The target is a bacterial DUF1828 domain-containing protein.

Target sequence: MDRFLNLIKESFDGKIDIYPRREGLFQLILPVFYEDGDMVDVYIRQSPDNKEKIRISDCGMTLMRLSYTYDISSPSGEKIFETILSQNGTLNQDGNLYLESTPELIYQNIMQFIGCQQKICTMRL

Starting minibinder: DRGLDLARALLERDPGSALAFREWFKRTVQDSRDNEAPLASPEKLEEFLREYFGDEDPLANKLIDEVKNWSSLRLISLMRKMLKLADKIIN

The two are predicted to dock like this:
């Protein structure tokens, strides 16, 4: 895991912080914010399915944020949500959004994951 | 919405369940945030319902069966509505 953390910091030219939350789970401290001023919810861990991959996830927070102000269970809402996930290569497991990345593509995939979160949050408008 | 009707009936029948659900939902969100635990899982909701109401409550069993195959999107929407109902019952 330390190898992945170092690579992520290098990929962002040292301009991000990585904060340990629990054993094996780390939060990225990024200068990217939702409309209300809260920082985006981005976490990383070693993929449980492939030790050579990094799992980028939101720990359920994107759907929790959306659910406060928007009923996403409507047929059109579900279709829009699934389209945004598909267009951004993002998966949903029981409300946890995630994307798995090789180390070589970690910068691109973190940015793609953030873009996905932002698109989903605009559904409330 | 059959899921919401069943959930409303359960919470209104037993106001103590409203408090229990609110605490369960709070822990569920915290566990997802801390450990990537399931946020919106029919199995986890079933576990709560059986723990609180027991295995033989017909209304709880109807709700369990109703949501068994629901997507996470549909389930989180129901649970949010249940939280609003629980808050109203408690207050």
């Amino acid at each position: 895991m330390d190898r992945f953390l170092n690579l992520i910091k290098e990929s962002f030219d040292g301009k991000i912080d990585i904060y340990p939350r629990r054993e094996g789970l780390f939060q990225l401290i990024l200068p990217v914010f939702y409309e209300d001023g809260d920082m985006v919810d981005v976490y990383i861990r070693q993929s449980p399915d492939n030790k050579e991959k990094i799992r980028i996830s939101d720990c359920g927070m994107t759907l929790m944020r959306l659910s406060y102000t928007y009923d996403i269970s409507s047929p059109s809402g579900e279709k829009i949500f699934e389209t945004i996930l598909s267009q951004n290569g993002t998966l949903n497991q029981d409300g946890n959004l995630y994307l798995e990345s090789t180390p070589e593509l970690i910068y691109q995939n973190i940015m793609q994951f953030i873009g996905c979160q932002q698109k989903i949050c605009t559904m409330r408008l | 919405d059959r899921g919401l009707d069943l959930a409303r009936a359960l919470l209104e029948r037993d106001p103590g369940s409203a408090l229990a659900f609110r605490e369960w939902f709070k822990r569920t969100v915290q566990d997802s945030r801390d450990n990537e635990a399931p946020l919106a899982s029919p199995e986890k909701l079933e576990e709560f319902l059986r723990e609180y109401f027991g295995d033989e409550d017909p209304l709880a069993n109807k709700l369990i069966d109703e949501v068994k195959n629901w997507s996470s999107l549909r389930l989180i929407s129901l649970m949010r509505k249940m939280l609003k109902l629980a808050d109203k019952i408690i207050n």

Every structure and outcome here is a computed prediction, and none is a measurement.

We begin with two mutations in the binder, E36D and L73P. E36, in a loop, forms a salt bridge with target R45, hydrogen bonds to S57 and N96, and touches C59. L73, in helix 5, rests on target I72, E78 and F81. As a result of the pair, predicted affinity increases, and this becomes the parent sequence, the design we build on and compare against. D36 keeps the old contacts, adds a side-chain hydrogen bond to N96, and packs against L25 and R45, while P73 still covers I72 and F81. The shorter acid may fit more snugly, but we cannot divide the credit.

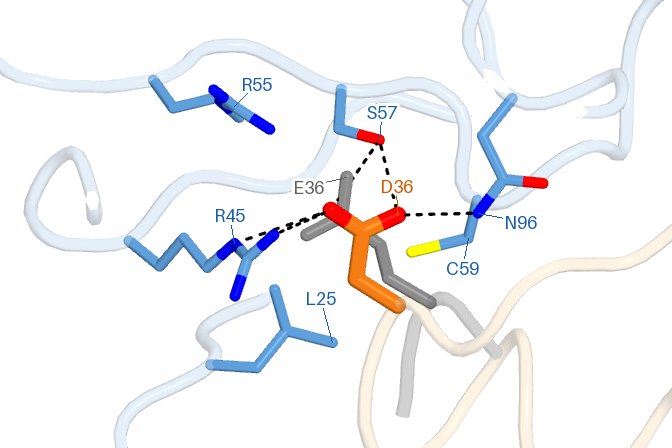
E36D amid target L25, R45, S57 and N96, with the old side chain gray, the new one orange and target residues blue. Each close-up shows one of several predicted models, with close polar atoms joined by dashes; a bond that most other predictions lack is treated as absent in the text.

Round two tries V29E and R33G in the binder's helix 2. Both original residues lean on target M61, and R33's backbone bonds to R21. Following these mutations, the modelled complex shows severely impaired binding, so we keep the parent sequence. No reliable pose emerges. A charge beside the methionine could be responsible, as could a glycine that loses packing and loosens the helix.

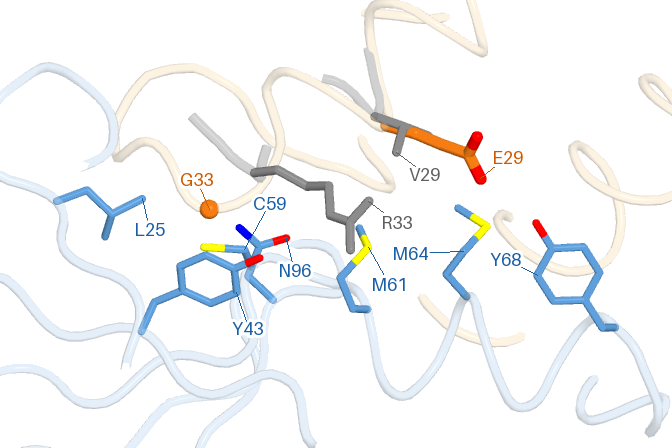
V29E and R33G laid onto the earlier pose, near target Y43, M61 and M64.

Next comes D34A, also in helix 2, where the aspartate forms salt bridges with target R21 and R22. The predicted outcome is a loss of affinity, and we discard it. Alanine preserves the backbone hydrogen bond and packing with R22, so the missing charge is the likely cost.

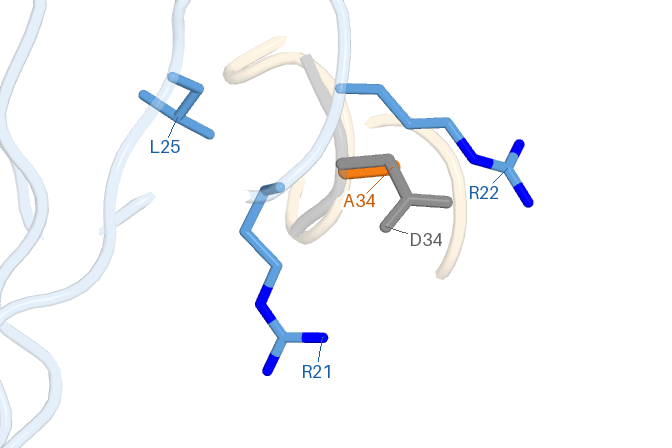
D34A beside target R21, R22 and L25.

With D36G we return to the loop aspartate that engages target R45, S57 and N96. As a result of this mutation, computed affinity decreases. Of the residue's contacts, only the backbone bond to N96 survives, and binder D34 loses its hold on R22. The aspartate, which we keep, seems to steady its neighbours too.

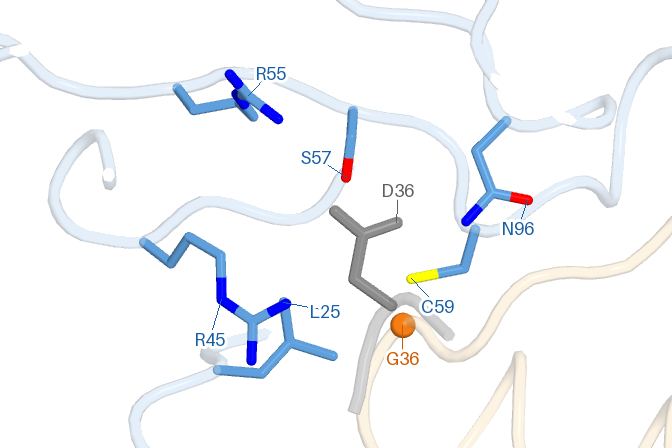
D36G facing target R45, S57 and N96.

Round five combines A40D and K81Y. Binder A40, in the loop, bonds backbone to backbone with target D94, while K81, in helix 5, pairs with target D71. Following these changes, predicted binding is greatly impaired, and the pair is dropped. The binder cannot be placed with confidence. An acid near D94 might be repelled, and tyrosine cannot form a salt bridge, so either could be at fault.

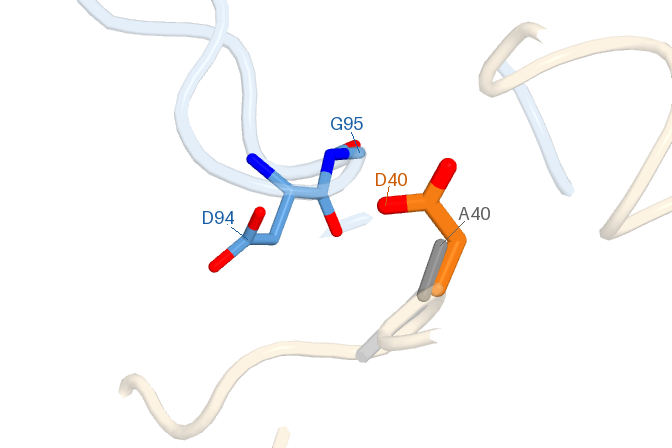
A40D next to target D94 and G95.

Now consider S71E. This serine, in the binder loop just before helix 5, hydrogen bonds to target E78. The prediction is a large loss of affinity, with no dependable pose, and the serine stays. Glutamate presumably replaces a hydrogen bond donor with a negative charge facing another.

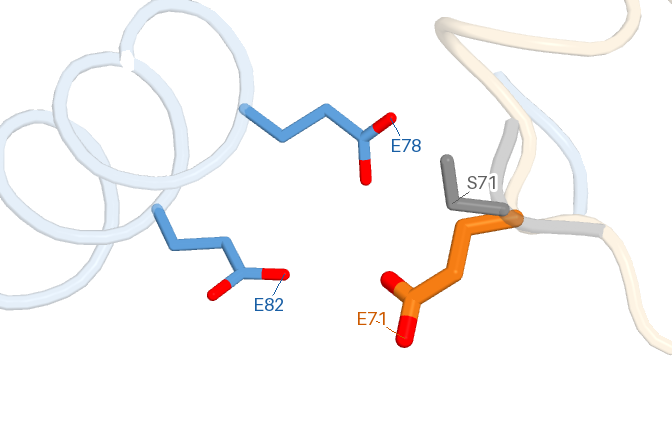
S71E laid onto the earlier pose, near target E78 and E82.

P38A alters a binder loop proline that lies against target D94. As a result, predicted affinity falls sharply, and we retain proline. Alanine still touches D94, although binder D34 loses its backbone bond to R22 and D36 leaves L25. These shifts seem small for such a drop; perhaps proline's rigid ring holds the loop in shape.

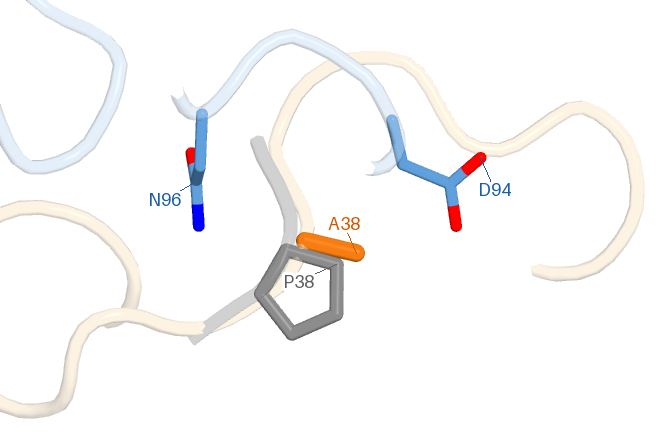
P38A alongside target D94 and N96.

In round eight we have F25L, at a helix 2 phenylalanine that packs against target M64. Following this mutation, the modelled complex shows much weaker binding, so it goes no further. No convincing pose is found. Leucine is also hydrophobic, which suggests that the ring's size or flat face matters, either against the methionine or within the binder.

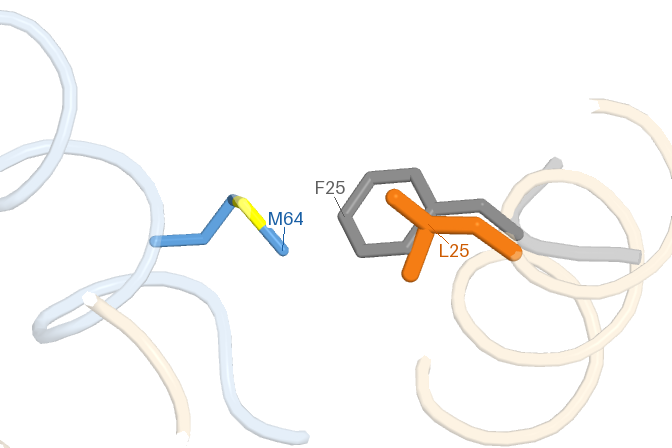
F25L near target M64.

Then come A37E and K81E. Binder A37 bonds to target N96 through its backbone, and K81 supplies the salt bridge to target D71. For this pair the predicted outcome is reduced affinity, and the parent sequence stands. E37 keeps its backbone bond, but E81 has no lasting partner, and binder S77 and R80 lose contact with D71 and S67, respectively. Charge reversal near D71 is a plausible cause, though it is not tested alone.

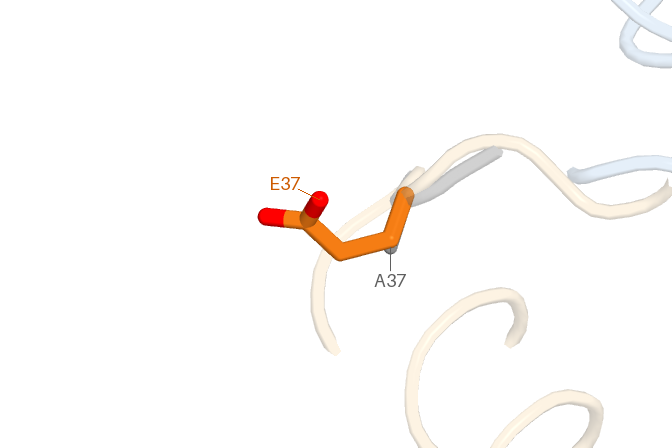
A37E, with no target residue close enough to be drawn.

D36S puts a small polar side chain in place of the aspartate that pairs with target R45 and bonds to S57 and N96. As a result, computed affinity drops steeply, no pose is trustworthy, and D36 remains. Like glycine, serine lacks the charge and reach that probably suit R45. The contacts do not explain why it fares worse than glycine.

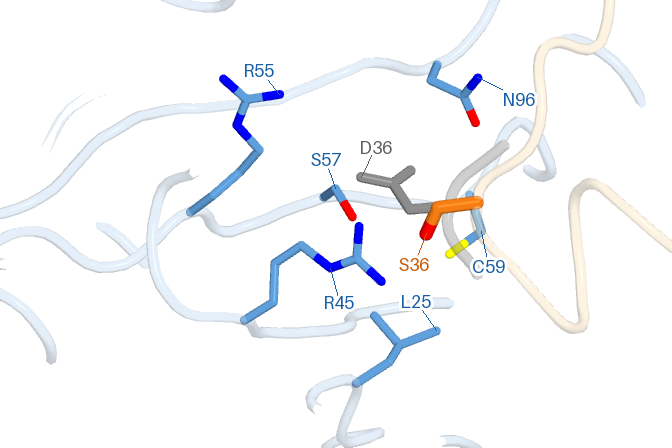
D36S among target R45, S57 and N96.

Round eleven is L39D. This binder loop leucine sits on target G60 and M64, with backbone bonds to D94 and N96. Following the mutation, predicted binding is badly impaired, and we reject it. The model settles on no clear pose, probably because a charge is costly to bury against methionine, especially close to the acidic D94.

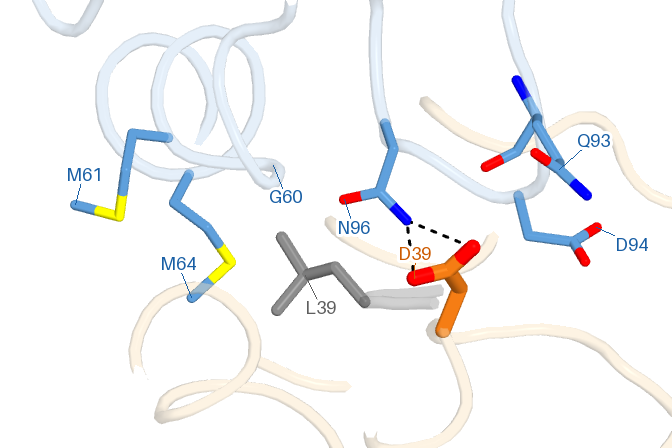
L39D near target G60, M64, D94 and N96.

In helix 5, S77A removes a binder hydroxyl that bonds to target D71. The prediction is essentially no change in affinity, and the parent sequence is kept. Alanine only grazes D71 and S73, so that hydrogen bond appears to be worth little, perhaps because water can replace it.

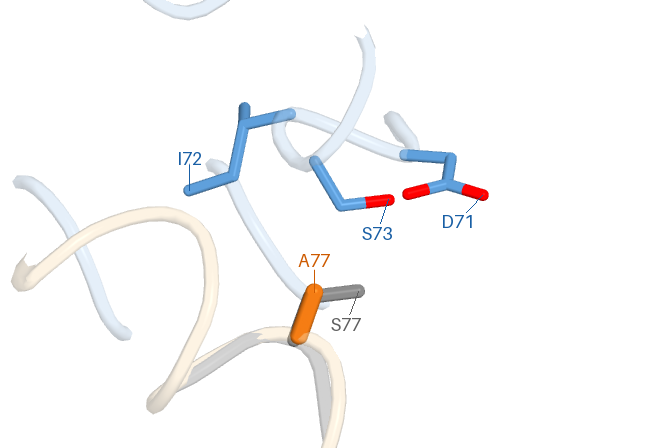
S77A beside target D71, I72 and S73.

One helical turn along, K81L replaces the binder lysine that pairs with target D71. As a result, predicted affinity decreases, and the lysine stays. Leucine makes no stable contact, and binder S77 also lets go of D71. Since that serine bond looks dispensable, the salt bridge is probably what counts, consistent with the earlier variants carrying tyrosine or glutamate here.

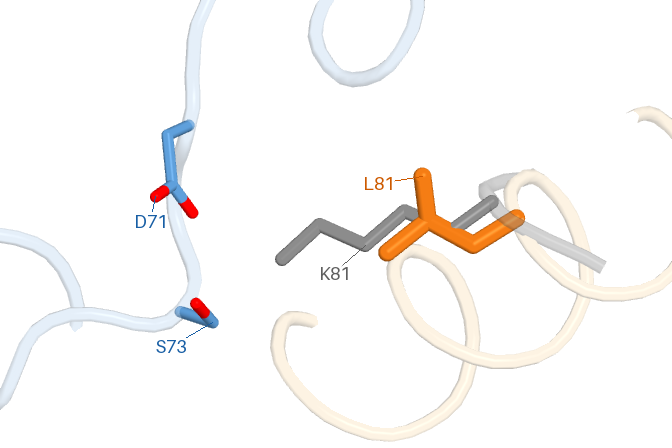
K81L near target D71 and S73.

A40G takes the methyl group off the loop residue whose backbone bonds to target D94. Following this change, the modelled complex binds less well, so we keep alanine. Glycine retains the bond, but binder L39 loses its own to D94, and D34 loses its salt bridge to R22. A more flexible loop may align its neighbours less well.

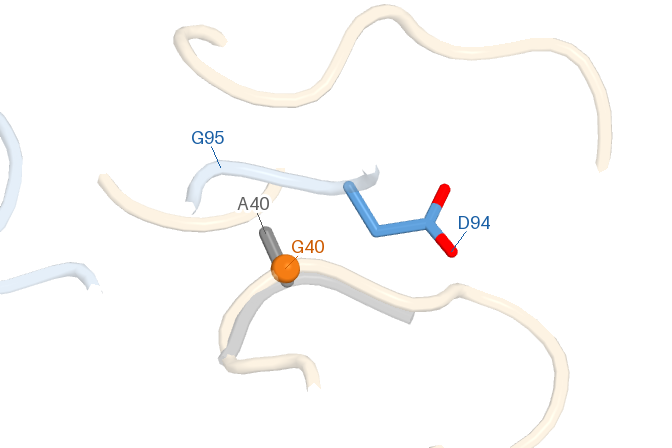
A40G next to target D94 and G95.

Round fifteen tries R80V in helix 5. The binder arginine lies across M64, S67 and Y68 on a target helix and hydrogen bonds to Y68. The predicted outcome is a gain of affinity, and V80 joins the parent sequence. Valine still packs on S67 and Y68. Elsewhere, binder V29 reaches M64, R33 bonds to Y43 and A40 packs on D94, though the D34 salt bridge to R22 is lost. A compact nonpolar group may let the surfaces settle together better than a long charged one.

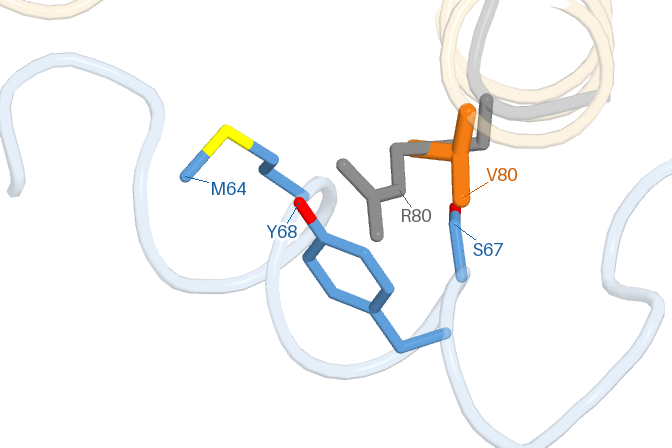
R80V against target M64, S67 and Y68.

Next we pair N35G with L83K. Binder N35, in the loop, touches target E23, and L83, in helix 5, rests on target Y68. As a result of these mutations, computed affinity decreases, and neither is kept. G35 merely brushes L25 and R45, K83 scarcely reaches Y68, and binder V29 and R33 give up contacts too. Lost packing at either site could account for this.

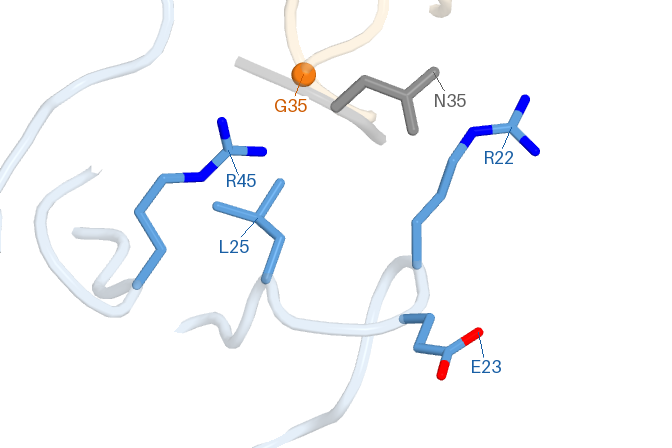
N35G near target R22, E23, L25 and R45.

Now take I76M, at a helix 5 isoleucine that packs against target L63. Following this mutation, the complex shows improved predicted binding, and we adopt it. Methionine touches both L63 and M64, although the binder's R33 bond to Y43 and A40 packing on D94 disappear. The longer, unbranched chain probably covers this hydrophobic patch more fully.

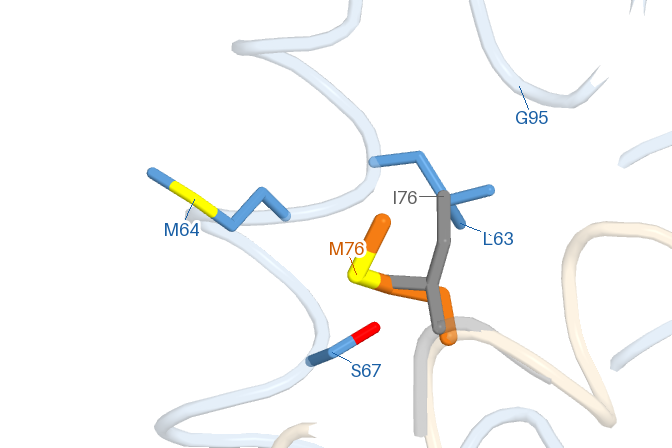
I76M beside target L63, M64 and S67.

The best design therefore carries E36D, L73P, I76M and R80V. It has a confidently modelled interface and is predicted to bind far better than the starting minibinder.

Final sequence: DRGLDLARALLERDPGSALAFREWFKRTVQDSRDNDAPLASPEKLEEFLREYFGDEDPLANKLIDEVKNWSSPRLMSLMVKMLKLADKIIN

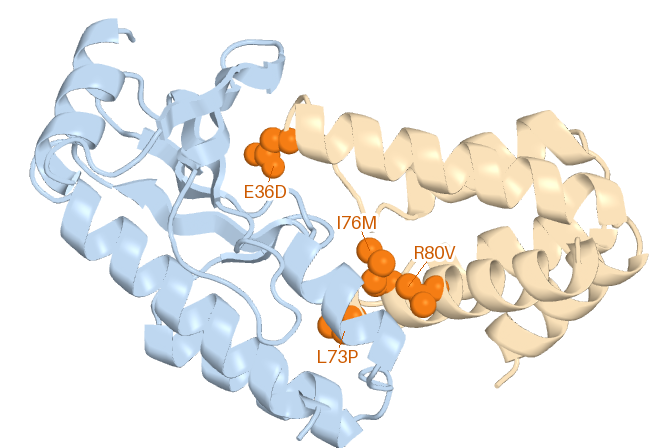
The whole final complex, with the target pale blue, the binder pale orange and the mutated side chains as orange spheres.

So what does this target want? Over its helical surface from M61 to Y68, the predictions favor nonpolar side chains: an aromatic ring at binder position 25, leucine at 39, methionine at 76 and a compact valine at 80. Binder V29, P73 and L83 also supply packing, though none was tested alone.

Around that surface, they favor complementary charges, with binder D36 meeting target R45, D34 meeting R21 and R22, and K81 meeting D71. Binder S71 suits target E78, whereas position 77 tolerates alanine. The loop that bonds to target D94 and N96 seems to need a well-defined shape, with proline at 38 and alanine at 40.

The predictions argue against placing acids on the hydrophobic patch or opposite the target's own acids, stripping charge from the salt bridges, and putting glycine into that loop.